Interviewer: The target is a YjgF-like protein from leotiomyceta, with this sequence: MSGKKVPVLTQDAPVPMPILSQGIVYKGVVYVSGSLGIIPSTGKFVDGTVADRTDQIFRSISAILKTAGSSLNSLIKVNIFLTNMSEFSTMNEAYAKNMPSGVMPVRTCVAVKGLPFGSDVEIECMAALE

The starting antibody Fv, numbered sequentially along each chain, is: VH: QVQLQESGPGLVAPSQSLSITCTVSGFSLISFPVNWVRQPPGKGLEWLGMIWEGGITSYNSALKSRLSISKDNSKSQVFLKMNSLHTDDTARYYCARQGLYSMDYWGQGTTLTVSS VL: DIVLTQSPASLSASVGETVTITCRASGNIYKGLAWYQQKQGKSPQLLVYYASNLEDGVPSRFSGSGSGTQYSLKINSLQPEDFGSYYCQHYYYLPLTFGGGTKLEIK

Designer: All structures, and the effect of every mutation, are inferred from computation rather than measured.

Interviewer: The first trial is VH G99->F, in CDR-H3. What happens?

Designer: Predicted binding is improved, and this becomes the incumbent. The glycine only grazes target F117, whereas phenylalanine packs against both F45 and F117. VH P33 also gains contact with target F117, and VH Y101 with target M17. The new ring probably fills space beside an aromatic patch.

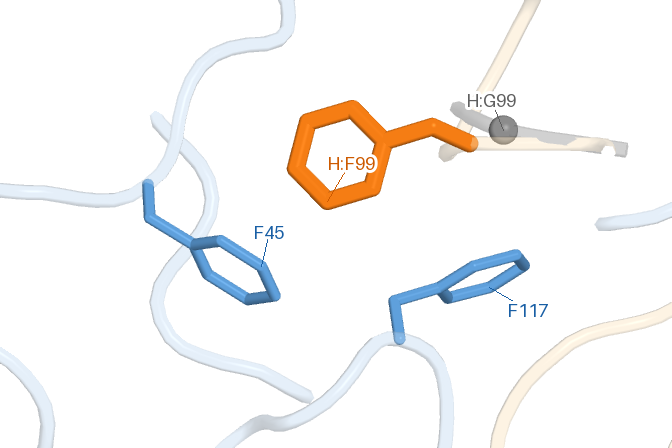
VH G99->F beside target F45 and F117, with the old side chain gray, the new one orange and target residues blue. These views use one predicted model apiece and draw its polar contacts as dashes; the description keeps to bonds found in a majority of the models.

Interviewer: What about VL Y30->R, in CDR-L1?

Designer: It is predicted to be neutral, so the incumbent stays. The tyrosine brushes target Q11 and V15, while arginine rests against target L9, and VL Y49 gains a hydrogen bond to target K44. These rearrangements seem to offer no net benefit.

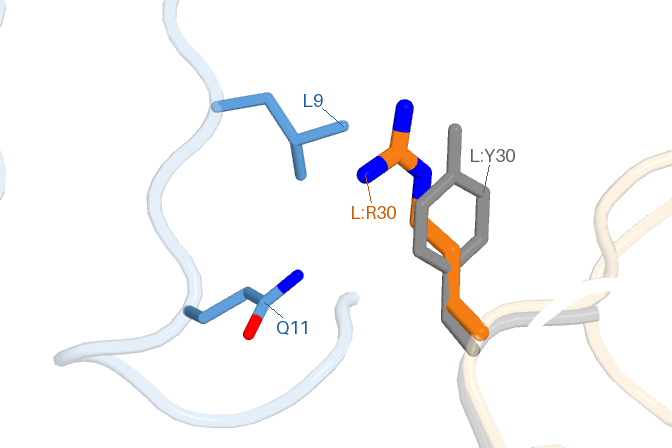
VL Y30->R with target L9 and Q11.

Interviewer: How does VH I56->S/VH F99->W/VL Y49->E fare, spanning CDR-H2, CDR-H3 and the framework?

Designer: The modelled interface deteriorates sharply. In the incumbent, VH I56 skims target I19, VH F99 sits against target F45 and F117, and VL Y49 meets target K44. The variant cannot be placed reliably on the target, so there are no new contacts to interpret, and no single mutation can be blamed.

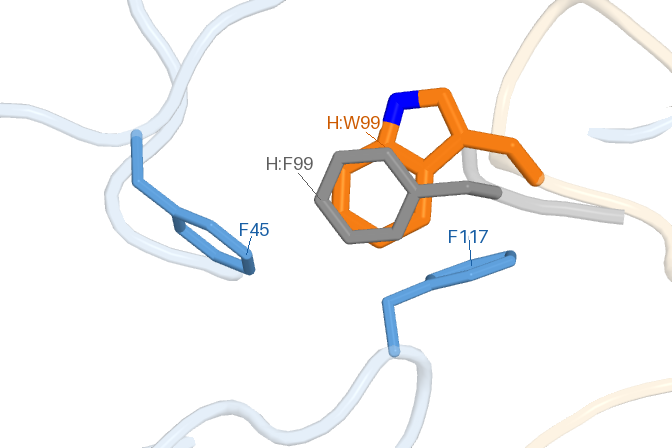
VH F99->W with target F45 and F117.

Interviewer: And VL Y50->H, in CDR-L2?

Designer: That is expected to reduce affinity. Histidine keeps the hydrogen bond to the backbone of target P40 and the packing against T42 and G43, but loses the tyrosine's contacts with V15 and S41. The smaller, more polar ring apparently covers this surface less well.

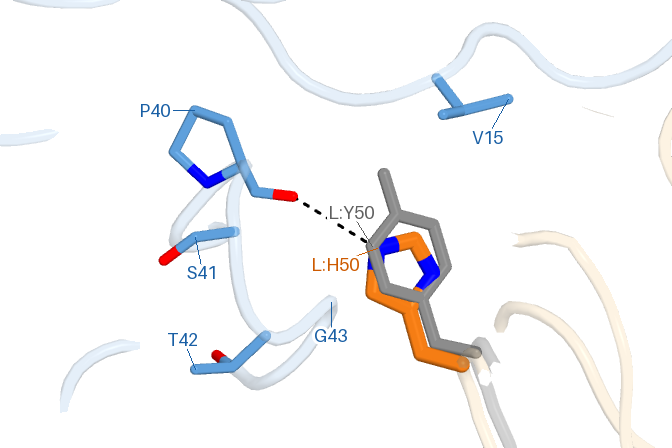
VL Y50->H with target V15, P40, S41, T42 and G43.

Interviewer: What does VL Y91->F do in CDR-L3?

Designer: It is predicted to be beneficial and joins VH F99 in the incumbent. Both rings lie against target M17 and P18, so the contacts don't explain the gain. One possibility is that removing the hydroxyl lowers the cost of burying this side chain among nonpolar neighbours.

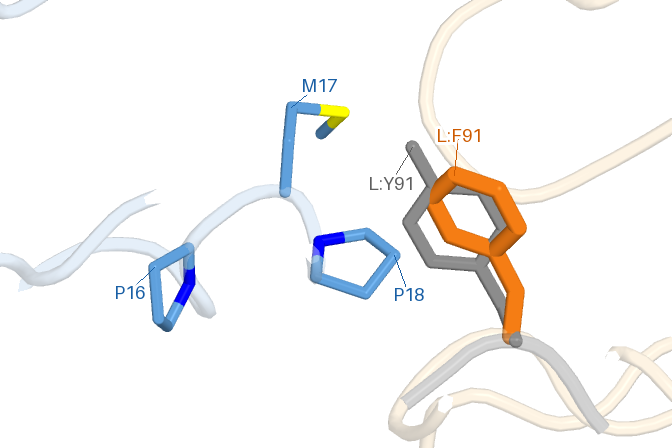
VL Y91->F with target P16, M17 and P18.

Interviewer: Next is VH Y101->R/VL Y30->F/VL L94->I, in CDR-H3, CDR-L1 and CDR-L3.

Designer: Predicted binding is greatly reduced. VH R101 keeps the tyrosine's hydrogen bond to the target V15 backbone and its packing with V15 and M17. It adds a bond to the P16 backbone but loses G43. VL F30 has weaker contact with target Q11, VL I94 still meets target P18, and VL Y50 loses target V15. A charge against nonpolar residues may be the cost, although the arginine is not tested alone.

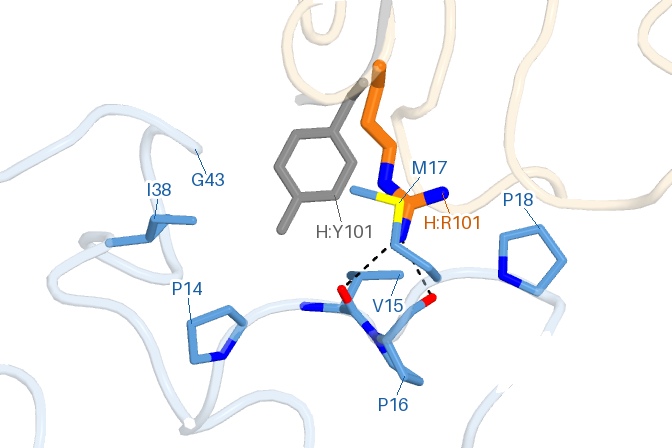
VH Y101->R with target V15, P16, M17, G43 and nearby residues.

Interviewer: What about VH Y101->P by itself?

Designer: It is predicted to be strongly deleterious. No dependable binding arrangement emerges, so any explanation is an inference. Proline has neither the aromatic ring that covers target V15, M17 and G43 nor a donor for the hydrogen bond to V15, and it may also distort CDR-H3.

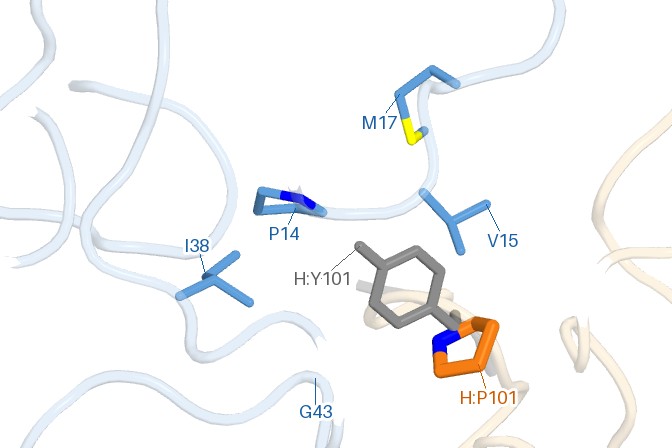
VH Y101->P with target P14, V15, M17, I38 and G43.

Interviewer: Then comes VH I30->T/VH W52->L/VL L94->F, in CDR-H1, CDR-H2 and CDR-L3.

Designer: That design is far inferior by the score. VH T30 loses the isoleucine's contact with target K113. Where VH W52 spans target M17, P18 and I19, leucine reaches only I19, though VL F94 now touches I19 as well as P18. VH Y101 also loses target M17, and VL N53 shifts its packing from target K44 to T42. Losing the broad tryptophan ring is a plausible cause, but the three effects cannot be separated.

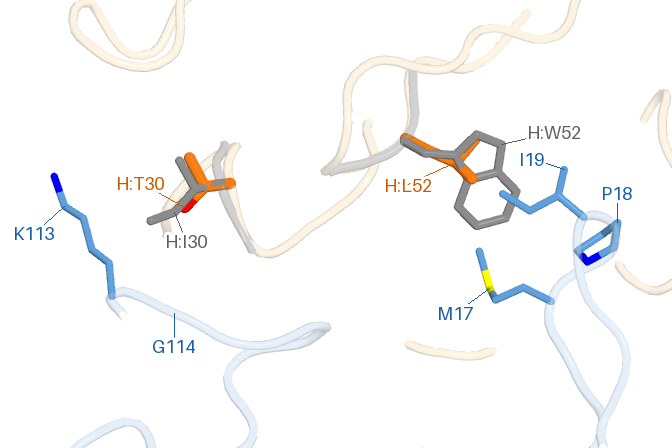
VH W52->L/VH I30->T with target M17, P18, I19, K113 and G114.

Interviewer: What comes of VH I30->G/VH S31->W/VH I56->T, in CDR-H1 and CDR-H2?

Designer: Predicted binding is reduced. VH G30 gives up target K113, and VH T56 loses a faint contact with target I19. VH W31 lies against target K113 and G114 and keeps the backbone-to-backbone hydrogen bond with F117, but the serine's bond to the L115 backbone disappears. The added packing seems not to repay the combined losses.

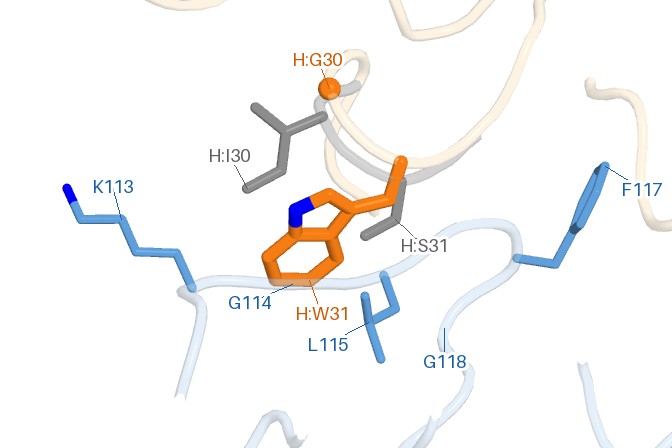
VH S31->W/VH I30->G with target K113, G114, L115, F117 and G118.

Interviewer: How about VH L100->V, in CDR-H3?

Designer: The modelled interface deteriorates. Leucine reaches target I38, F45 and F117, while the shorter valine misses F45. VL Y50 also loses its hydrogen bond to target P40 and its packing with T42 and G43, although VL N53 gains contacts at target S41 and T42. Leucine's reach may help seat the neighbouring VL loop too.

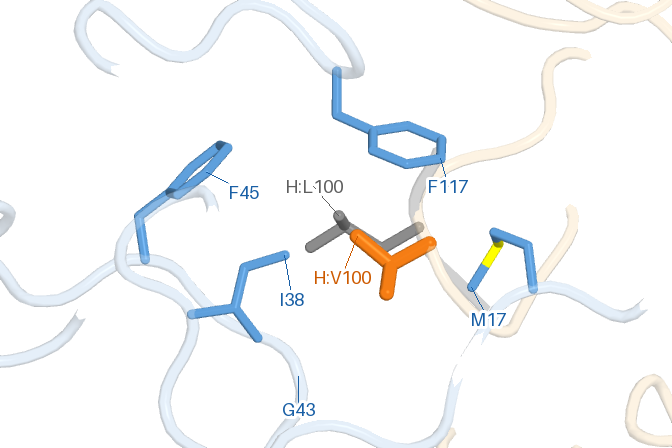
VH L100->V with target M17, I38, G43, F45 and F117.

Interviewer: And VH F32->W/VH L100->Y/VL N53->G, across CDR-H1, CDR-H3 and CDR-L2?

Designer: Together they are expected to reduce affinity. VH W32 retains target F117 and G118. VH Y100 leaves the target's I38, F45 and F117 cluster for M17, G43 and a hydrogen bond to the V15 backbone. VL G53 loses the asparagine's bond to the target T42 backbone and its contact with K44. Elsewhere, VH Y101 and VL Y30 gain contacts while VL Y50 loses some. Vacating the hydrophobic cluster and removing the asparagine could both contribute.

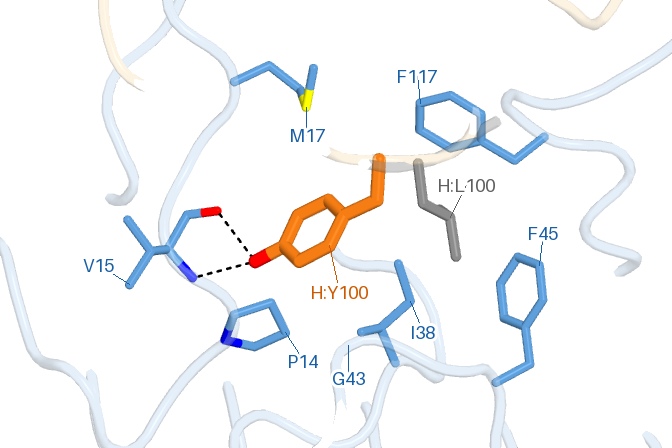
VH L100->Y with target V15, M17, I38, G43, F45 and F117.

Interviewer: What is the effect of the framework mutation VL Y49->F?

Designer: Predicted binding is essentially unchanged, and the incumbent keeps its tyrosine. Either ring rests against target K44, which suggests that the hydroxyl adds little here.

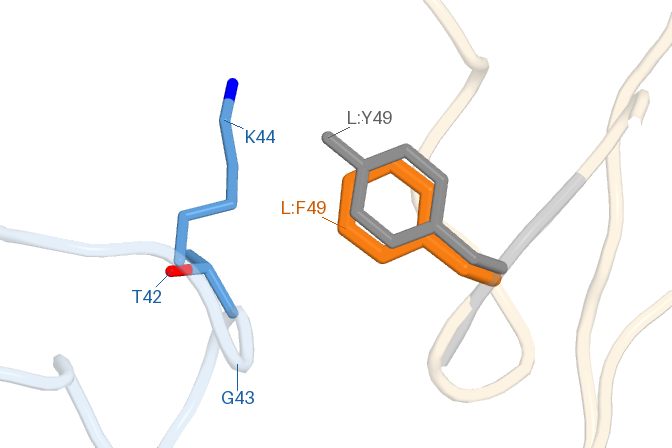
VL Y49->F with target T42, G43 and K44.

Interviewer: What about VL Y30->R/VL G32->A/VL Y93->A, in CDR-L1 and CDR-L3?

Designer: The modelled interface improves, and all three enter the incumbent. VL R30 trades target Q11 for L9, VL A32 adds a light touch on target V15 that glycine lacks, and VL A93 grazes target P18 as the tyrosine does. Yet VL Y50 loses target V15, and VL F91 loses target M17 and P18, so the contacts give no clear explanation. Arginine alone is neutral in an earlier incumbent, which hints that the alanines or the combination matter.

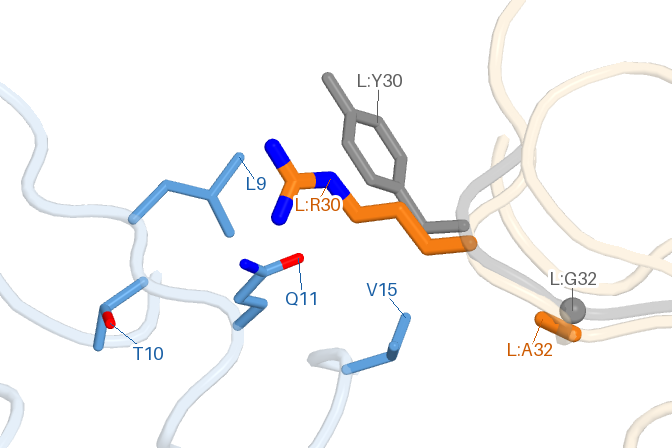
VL Y30->R/VL G32->A with target L9, T10, Q11 and V15.

Interviewer: How does VL Y50->L compare with that incumbent?

Designer: It is inferior by the score. Tyrosine hydrogen-bonds to the target P40 backbone and lies over T42 and G43, whereas leucine only skims these and V15. VH L100 loses target F45, and a new salt bridge from VL D56 to target K44 does not appear to compensate. Taken with the histidine result, this suggests that the site favors a large ring carrying a hydrogen bond donor.

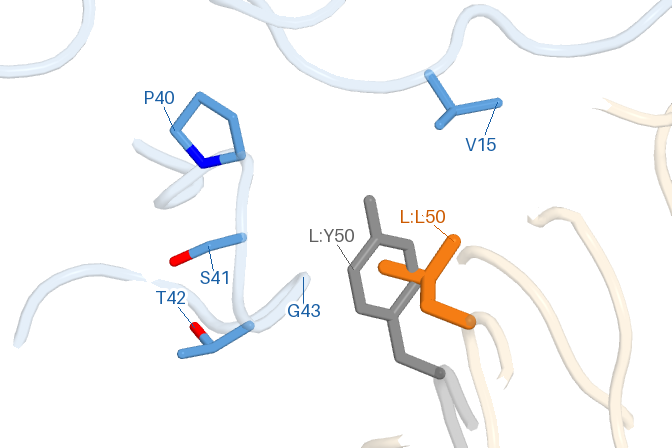
VL Y50->L with target V15, P40, S41, T42 and G43.

Interviewer: What happens with VH L100->D?

Designer: It is expected to reduce affinity substantially. Leucine's packing with target I38, F45 and F117 gives way to glancing contacts with M17, I38, G43 and F117. Gains elsewhere include a salt bridge from VL E55 to target K44, but stripping water from a carboxylate beside a hydrophobic cluster probably costs much more. That would fit the milder setback with nonpolar valine.

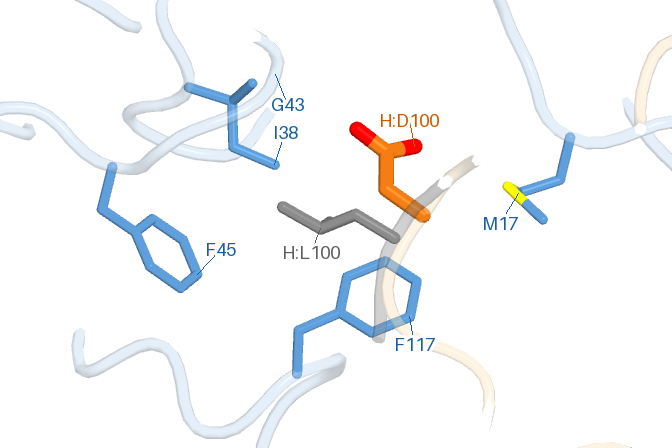
VH L100->D with target M17, I38, G43, F45 and F117.

Interviewer: And VL Y92->L, in CDR-L3?

Designer: The mutation is predicted to be neutral and is not kept. Tyrosine presses against target V15, while leucine only brushes V15 and P18. VL R30 picks up packing with target V15, which may offset the loss.

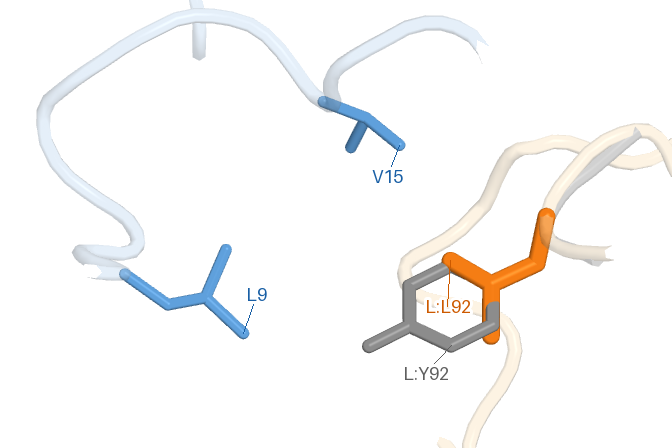
VL Y92->L with target L9 and V15.

Interviewer: What does VH F99->L do?

Designer: It is about level by the score, so phenylalanine stays. Leucine keeps the contact with target F117 and loses F45. Since phenylalanine beats glycine but only matches leucine, hydrophobic bulk against F117 seems more important than aromaticity.

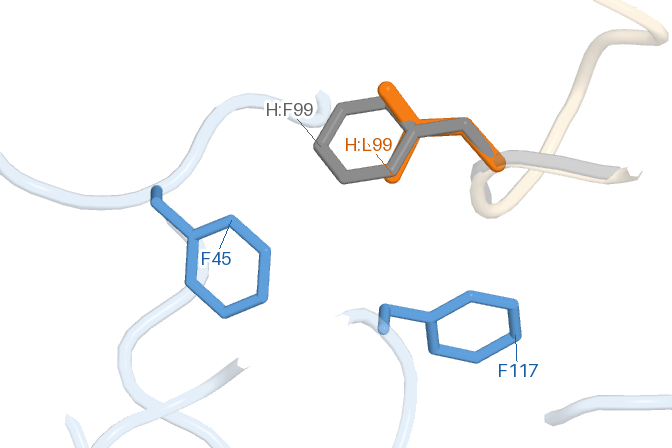
VH F99->L with target F45 and F117.

Interviewer: Which design is best overall?

Designer: The incumbent carrying VH G99->F/VL Y30->R/VL G32->A/VL Y91->F/VL Y93->A. Its predicted binding is greatly improved over the start, and its interface is modelled with confidence. Its sequence is: VH: QVQLQESGPGLVAPSQSLSITCTVSGFSLISFPVNWVRQPPGKGLEWLGMIWEGGITSYNSALKSRLSISKDNSKSQVFLKMNSLHTDDTARYYCARQFLYSMDYWGQGTTLTVSS VL: DIVLTQSPASLSASVGETVTITCRASGNIRKALAWYQQKQGKSPQLLVYYASNLEDGVPSRFSGSGSGTQYSLKINSLQPEDFGSYYCQHFYALPLTFGGGTKLEIK

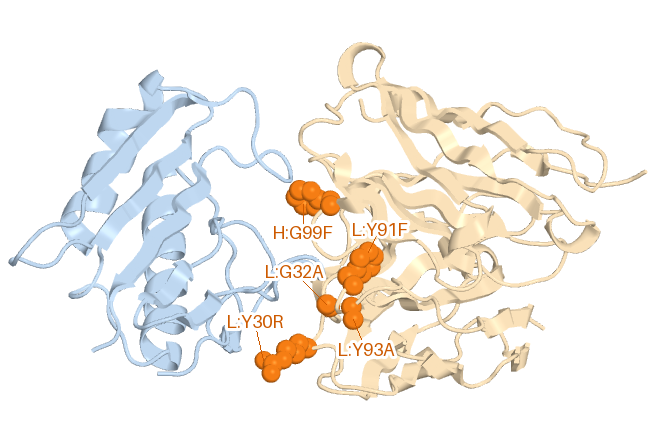
The whole final complex, with the target pale blue, the binder pale orange and the side chains that differ from the start as orange spheres.

Interviewer: What does this target want from a binder?

Designer: The predictions favor nonpolar packing on its loops, supported by hydrogen bonds to their backbone. Against target I38, F45 and F117, they favor phenylalanine or leucine at VH 99 and leucine at VH 100. Tyrosine suits VH 101 and VL 50, where it both packs and bonds to the backbone, at target V15 and P40 respectively. VH I30, VH S31, VH W52 and VL N53 also look worth keeping, though that evidence comes only from combined mutations.

In VL, the predictions prefer F91 and the set of R30, A32 and A93, and they tolerate phenylalanine at 49 or leucine at 92. They disfavor a shorter or acidic side chain at VH 100, proline and possibly arginine at VH 101, and histidine or leucine at VL 50. In these models, a new salt bridge to target K44 does not make up for lost packing.